The binder covered an exposed stretch of β-sheet on a BolA family transcriptional regulator from Gammaproteobacteria, along with a neighbouring helix and loops. This surface mixed small hydrophobic side chains with many charged ones.

Target sequence: MTKDQIRDLIQAGLPNAQVDVRGDDGQHFEAVVICPDFAGKMPIAQHRMVYATLGDKMGRDIHALQLTTRAAP

Starting nanobody: QVQLVESGGGLVQAGGSLRLSCAASESTLSDYVVGWFRQAPGPEREFVATIFWDGSITYYRNSVKGRFTISRDNAKNTVYLQMNNMKPEDTAVYYCAAERRAAFGEPEEYKYWGQGTQVTVSS

The predicted pose of the binder on its target:
């Protein structure tokens, strides 16, 4: 799975988000997701919203994904 | 290790424009978040702008928003800061900084730093 595919899945599931993904080895990915829909939510809830966009690909096709989530920059 | 070199600094009149470049040698800059910071006479480096890995996320210090644009050309391994409508308060040494992990507007988040380039805005 590529960093661009991960970005596109997150963006499709969170239309109001800004998403950027790094994954130089195709194995270890980092995503930054900035979304106003995260406002007022605990970090664990924000991460769950991102994981929901990836479905079962997380763990199957995505080996490692580090998340940074914010309501605003 | 990443070695960053800024260029494009100089003297410009108020209202003028300048474009800074940040280039890396021996490293793929697209793997890094890149920020521009500046230091005027005074105690601290001040955040200016940041751009993430593929350029999908950018953000700016409020006082430069609408006047400065950060961009990247990953094929040329270079990040740019276009500075328009410049003001005397923009006078500073400008530094580019790079960090592999997610990084925002705090200088402590960035591991690698260039040598700086002087920008002077005369009235």
């Amino acid at each position: 799975m590529t960093k661009d595919q991960i970005r596109d899945l997150i963006q499709a599931g969170l239309p109001n988000a800004q998403v950027d993904v790094r994954g130089d080895d195709g194995q270890h990915f980092e995503a930054v997701v900035i979304c106003p829909d995260f406002a007022g939510k605990m970090p664990i809830a924000q991460h769950r919203m991102v994981y929901a966009t990836l479905g079962d690909k997380m763990g199957r096709d995505i080996h490692a994904l580090q998340l940074t989530t914010r309501a605003a920059p | 290790q990443v070695q960053l070199v800024e260029s494009g600094g100089g003297l410009v009149q108020a209202g003028g424009s300048l474009r800074l470049s940040c280039a890396a040698s021996e490293s793929t800059l697209s793997d890094y978040v890149v920020g521009w910071f500046r230091q005027a006479p005074g105690p601290e480096r001040e955040f200016v702008a940041t751009i993430f890995w593929d350029g999908s996320i950018t953000y700016y210090r409020n006082s430069v928003k609408g006047r400065f644009t950060i961009s990247r050309d990953n094929a040329k391994n270079t990040v740019y800061l276009q500075m328009n409508n410049m003001k005397p308060e923009d006078t500073a040494v400008y530094y580019c900084a790079a960090e592999r992990r997610a990084a925002f507007g705090e200088p402590e988040e960035y591991k690698y730093w260039g040598q700086g380039t002087q920008v002077t805005v005369s009235s």

All structures and binding outcomes here were predictions from computer models, not measurements. Numbering runs sequentially along each chain, without an antibody scheme. Every swap was made in the binder and judged against the best design so far.

## Round 1: Y59E, F104Y

In the binder's CDR2, Y59 rested on the target's P73, while F104 in CDR3 lay against target T68 and R70. Swapping both gave a large predicted loss. E59 formed a salt bridge with R70, but Y104 lost T68, as did the binder's A102. The new charge pair apparently could not offset the poorer packing.

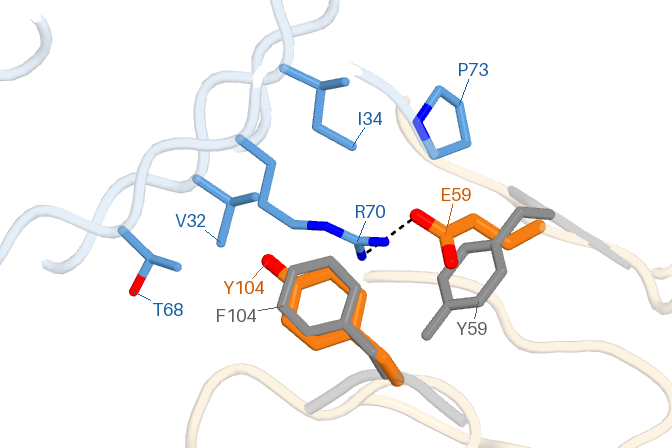
F104Y and Y59E near T68, R70 and P73, with old side chains gray, new ones orange and target residues blue. In every panel, a dashed line is a polar contact in that particular model; the description keeps to bonds found in a majority of the models.

## Round 2: D31E

D31 in CDR1 sat near a like charge, the target's D24. The glutamate version was a better predicted binder and became the best design so far. Its extra methylene probably supplied useful reach: though still near D24's charge, E31 formed a salt bridge with target R22 and a hydrogen bond to the D24 backbone.

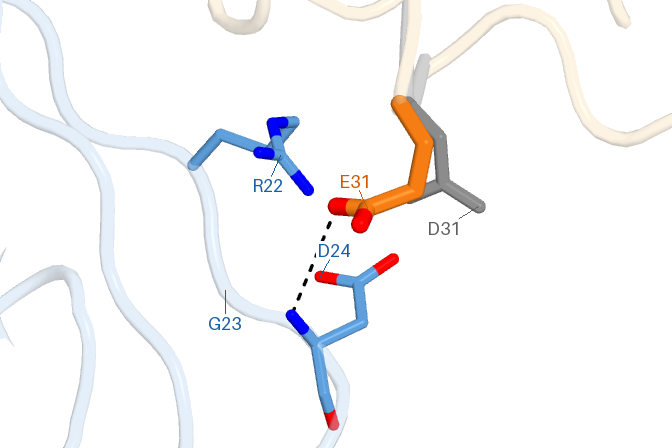
D31E beside target R22, G23 and D24.

## Round 3: I57V, Y59W, F104R

I57 in CDR2 covered the target's Q18, V19, D20, V32 and I34; Y59 touched its P73, and F104 its R70 region. The variant ranked far worse. It could not be placed reliably on the target, so no contacts explained the result.

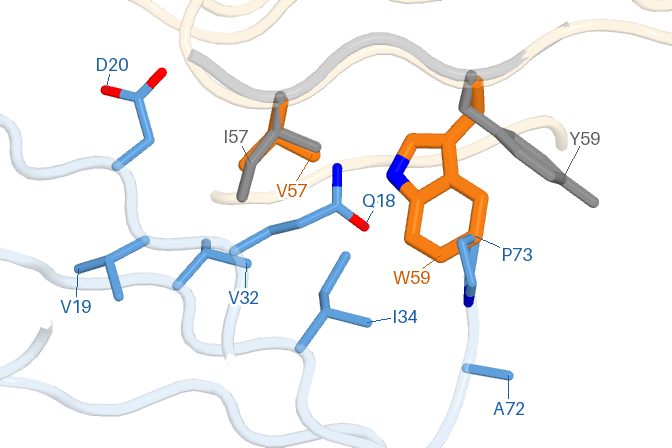
I57V and Y59W, laid onto the earlier pose, near target V32, I34 and P73.

## Round 4: S30K, F52L, I57K

The binder's S30 grazed target D24, F52 lay on target D20 and V32, and I57 filled the adjoining patch. This combination was predicted to bind far worse. Its position on the target was uncertain; placing lysine against hydrophobic V32 and I34 may have contributed.

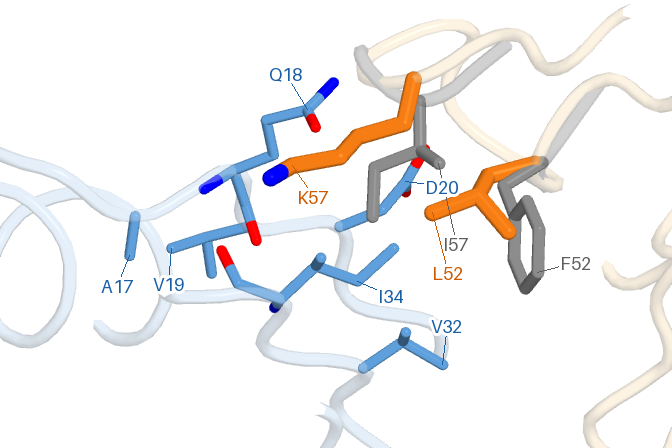
I57K and F52L, laid onto the earlier pose, near target D20, V32 and I34.

## Round 5: W53P

W53 in CDR2 spread across the target's D20, V21, R22, E30 and V32. Proline was predicted to be very harmful, and no dependable complex emerged. It removed the broad ring and restricted the backbone, either of which could have mattered.

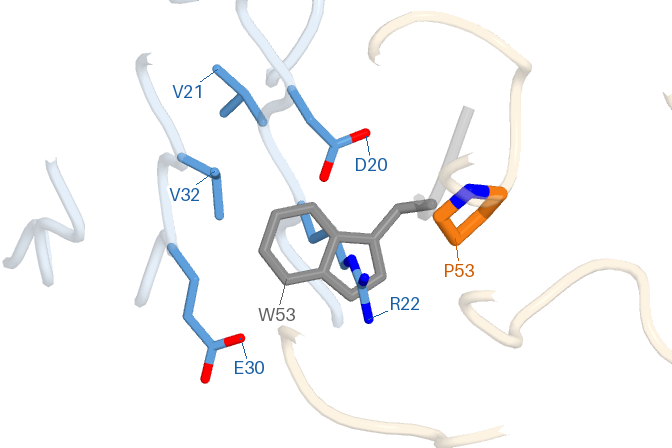
W53P against target D20, V21, R22, E30 and V32.

## Round 6: I57T, R100L

I57 spanned the target's Q18 to D20, V32 and I34, while R100 in CDR3 bonded through its backbone to target R22, close to that like charge. The pair ranked worse. T57 gained a hydrogen bond to the V19 backbone but lost D20 and V32, and the binder's E31 lost its salt bridge. These losses probably outweighed the new bonds and the relief of repulsion.

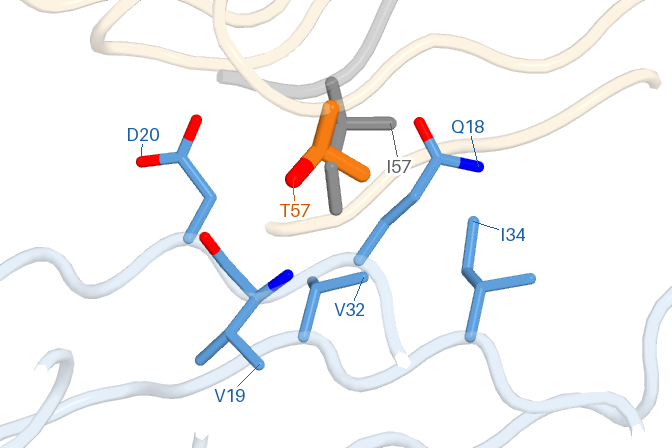
I57T near target Q18, V19, V32 and I34.

## Round 7: E31D, F52H, I57F

E31 paired with the target's R22, while F52 and I57 shared its D20 and V32. The result was a far poorer predicted binder, without a trustworthy pose. Undoing round 2 probably cost something, but the three effects could not be separated.

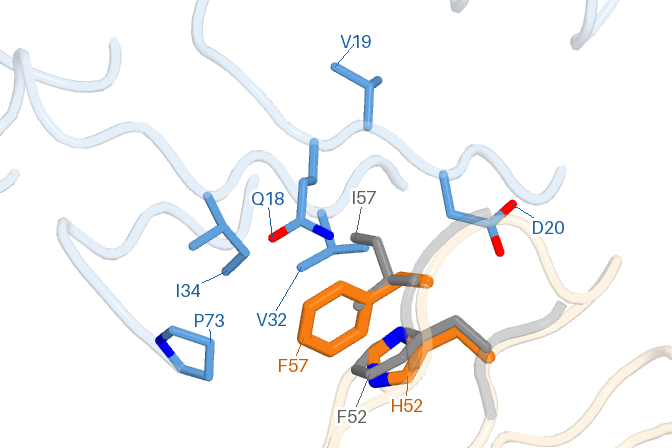
I57F and F52H near target D20, V32 and I34.

## Round 8: D54L, R100S

D54 in CDR2 formed a salt bridge with the target's R7 but sat near its acidic D4 and D20. R100 still lay against target R22. Together the swaps gave a predicted gain and were carried forward. L54 packed on K3, D4, R7 and D20, S100 kept the backbone bond to R22, and the binder's E31 now paired with target K3. Removing like-charge pairings at both positions plausibly helped.

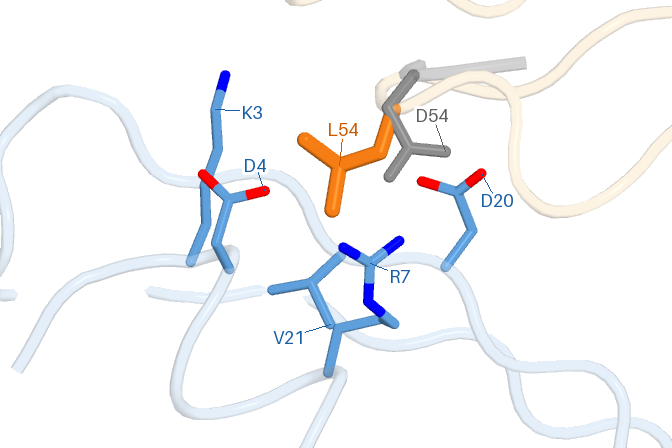
D54L among target K3, D4, R7 and D20.

## Round 9: W53R

W53 covered the target's D20 to R22, E30 and V32, and bonded to D20 through its backbone. Arginine ranked far worse and yielded no credible pose. Despite the nearby acids, a flexible positive side chain apparently could not stand in for the flat ring.

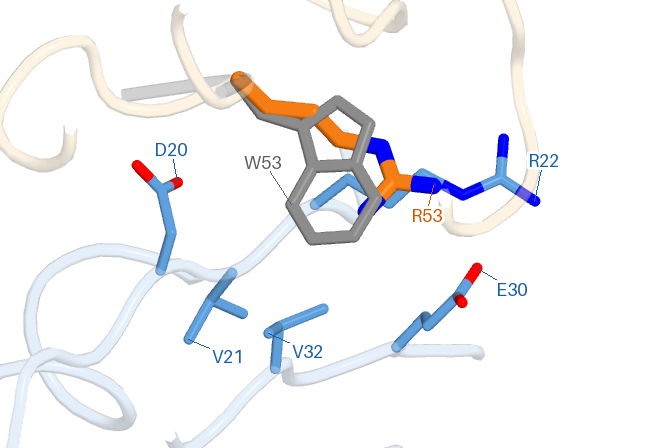
W53R, laid onto the earlier pose, near target D20, R22 and E30.

## Round 10: E31W

E31 paired with the target's K3 and hydrogen-bonded to the backbone of its G23 and D24. With tryptophan, the design was predicted to bind worse. W31 packed on and bonded to R22 and D24, but the salt bridge vanished, as did the bond from binder A102 to target E30. Charge and reach seemed more useful here than bulk.

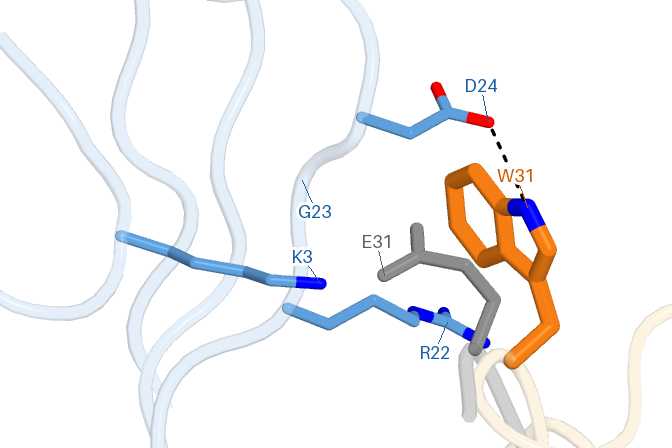
E31W near target K3, R22 and D24.

## Round 11: E31L, W53R, S100R

E31 engaged the target's K3 and G23–D24 loop, W53 covered its sheet, and S100 bonded to its R22. The three swaps brought a large predicted loss, with no reliable placement. W53R had done the same alone and may have been enough.

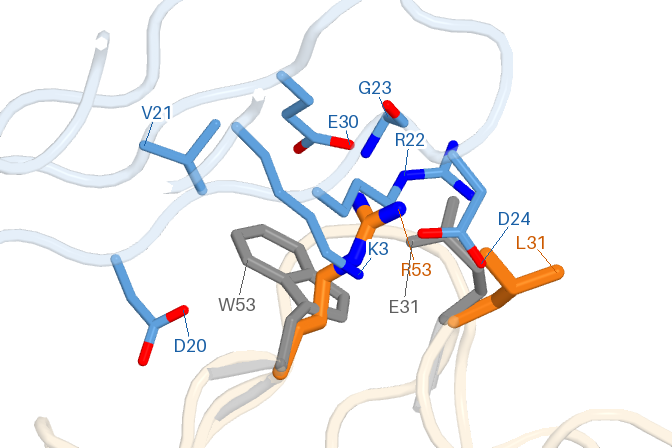
W53R and E31L, laid onto the earlier pose, near target K3, R22 and D24.

## Round 12: E31D, Y59T, F104L

E31 reached the target's K3, G23 and D24, Y59 its P73, and F104 its R70. This variant ranked far worse. D31 kept the K3 salt bridge but lost the loop bonds, T59 made no lasting contact, and L104 only brushed R70. Shortening all three side chains probably left the interface too sparse.

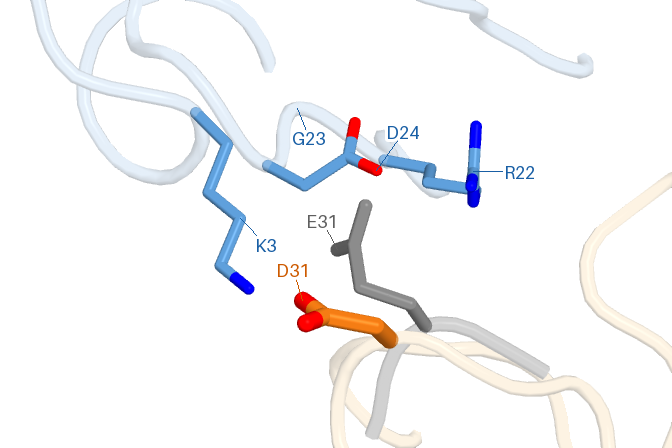
E31D near target K3, G23 and D24.

## Round 13: R101K

R101 in CDR3 formed a salt bridge with the target's E30 and a hydrogen bond with its Q66. Lysine was predicted to be harmless but no improvement, so arginine stayed. K101 only skimmed R22 and E30, suggesting that the lost bonds contributed little.

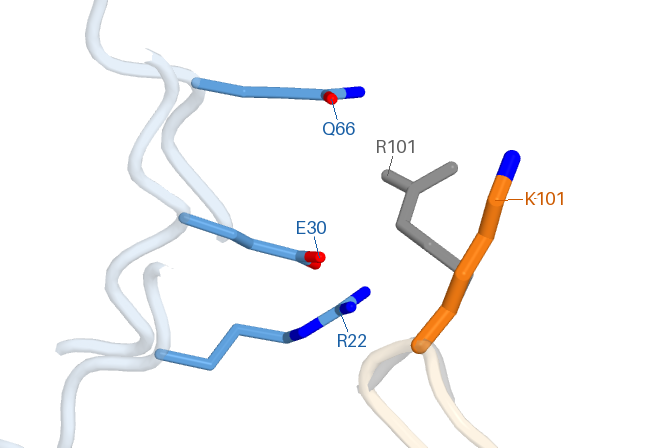
R101K near target R22, E30 and Q66.

## Round 14: R101E

Next, the charge that paired R101 with the target's E30 was reversed. The variant ranked about the same and was not kept. E101 hardly met E30, so this side chain could probably turn toward solvent at little cost.

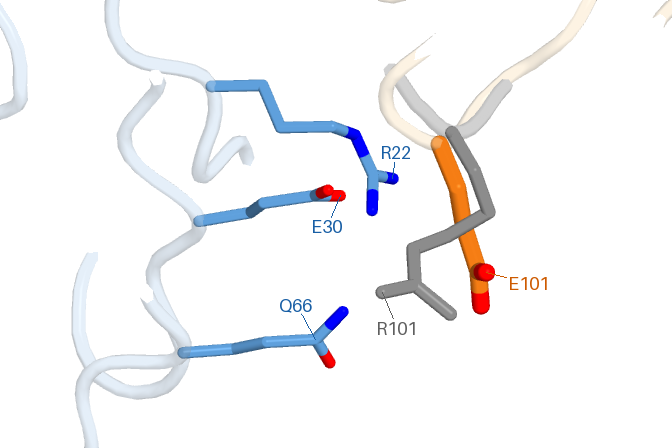
R101E near target R22, E30 and Q66.

## Round 15: I57M, F104L

I57 occupied the target's patch around V32 and I34, and F104 leaned on its R70. The double swap was predicted to be very harmful, and the binding pose was unresolved. Both replacements were hydrophobic, hinting that shape mattered at one or both positions.

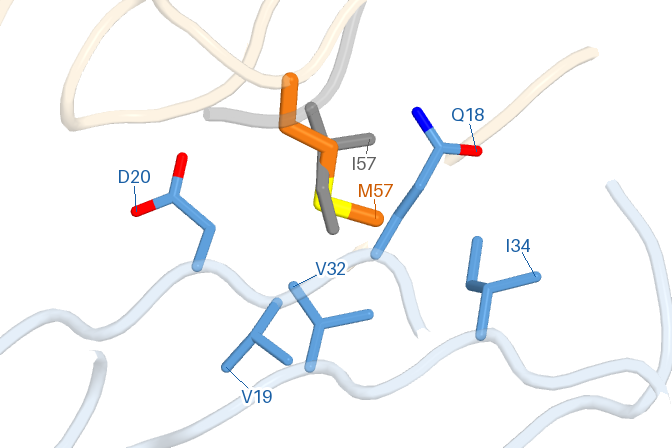
I57M near target Q18, V32 and I34.

## Round 16: L54I, S56T, Y59Q

Within CDR2, L54 packed on the target's K3, D4, R7 and D20, S56 bonded to its R7 and D20, and Y59 touched its P73. The variant was predicted to bind better and became the best design so far. I54 reached V21, while T56 packed on R7 and hydrogen-bonded to D20 and the V19 backbone. Q59 made only glancing contact, and the binder's E31 traded target K3 for R22. The two β-branched residues may have fitted the strand edge more snugly, though neither was tested alone.

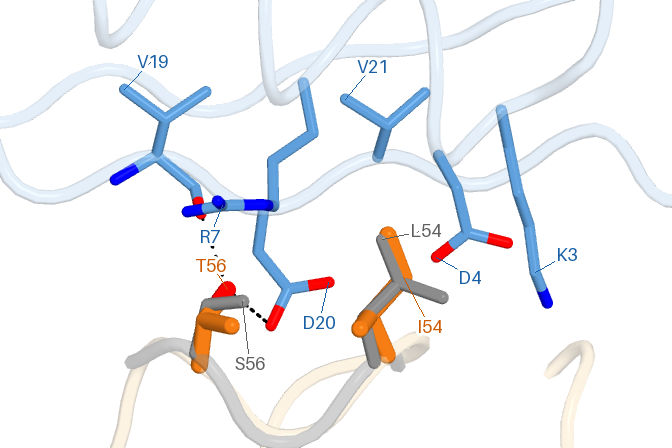
L54I and S56T near target R7, V19, D20 and V21.

## Round 17: T56R, S100I, F104Y

T56 bonded to the target's V19 and D20, S100 to its R22, and F104 covered its V32, T68 and R70. A large predicted loss followed, and no convincing complex was found. Arginine beside target R7 could have been repelled, but that remained a guess.

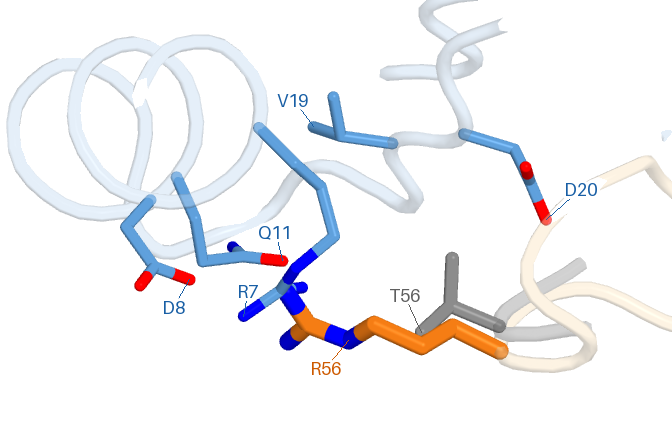
T56R, laid onto the earlier pose, near target R7, V19 and D20.

## Round 18: E31L, S100G, F104Y

E31 and S100 both engaged the target's R22, and F104 spanned its V32, T68 and R70. The outcome was a much poorer predicted binder. G100 preserved the backbone bond, but L31 merely packed on D24, and Y104 touched only R70, as in round 1. The lost salt bridge and reduced packing were both plausible causes.

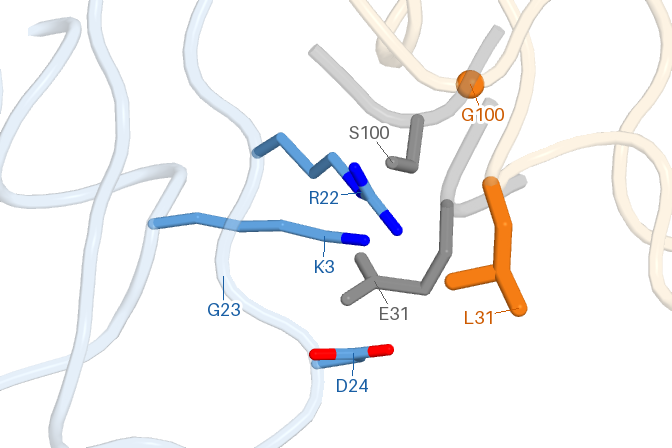
E31L and S100G near target R22, G23 and D24.

## Round 19: F52L, W53Y

F52 and W53 both lay on the target's D20 and V32, with W53 extending over its V21, R22 and E30. These swaps ranked far worse. L52 kept its partners, whereas Y53 packed only on V21 and R22, which suggested that the smaller ring covered too little.

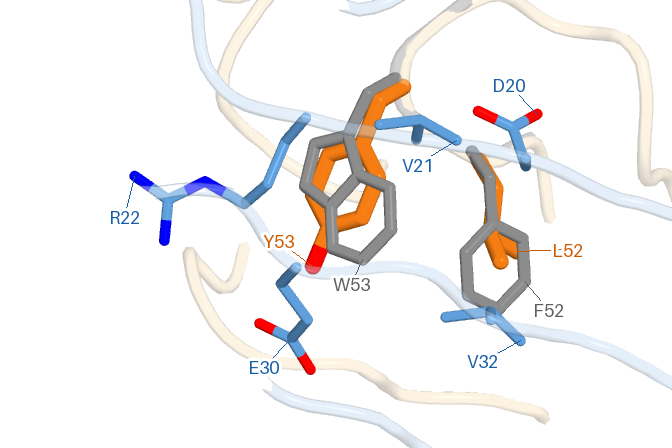
W53Y and F52L against target D20, R22, E30 and V32.

## What the target wanted

The best design overall came from round 16. It carried D31E, D54I, S56T, Y59Q and R100S, and was predicted to bind far better than the starting nanobody, with a confidently modelled interface.

Final sequence: QVQLVESGGGLVQAGGSLRLSCAASESTLSEYVVGWFRQAPGPEREFVATIFWIGTITQYRNSVKGRFTISRDNAKNTVYLQMNNMKPEDTAVYYCAAESRAAFGEPEEYKYWGQGTQVTVSS

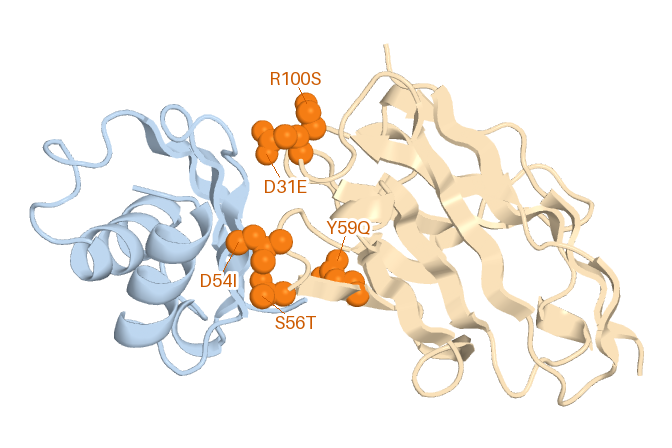
The final complex, with the target pale blue, the binder pale orange and the changed side chains as orange spheres.

The predictions favored a CDR2 that bonded through its backbone to the target's D20 and covered the sheet around V32. Tryptophan at binder position 53 had the clearest support. Every variant that replaced F52, I57 or F104 also ranked worse, although those swaps always came with others.

Around this core, the predictions favored glutamate at binder position 31, long enough to reach the target's R22 or K3. In combination, they also favored a branched hydrophobic residue at 54 against the helix, threonine at 56 along the strand, and serine at 100, where the backbone made the bond. Position 101 tolerated either charge, and 59 did not need a ring. The changes to avoid were shrinking or charging the hydrophobic core, removing the acid at 31, and, more tentatively, placing like charges opposite the target at 54 and 100.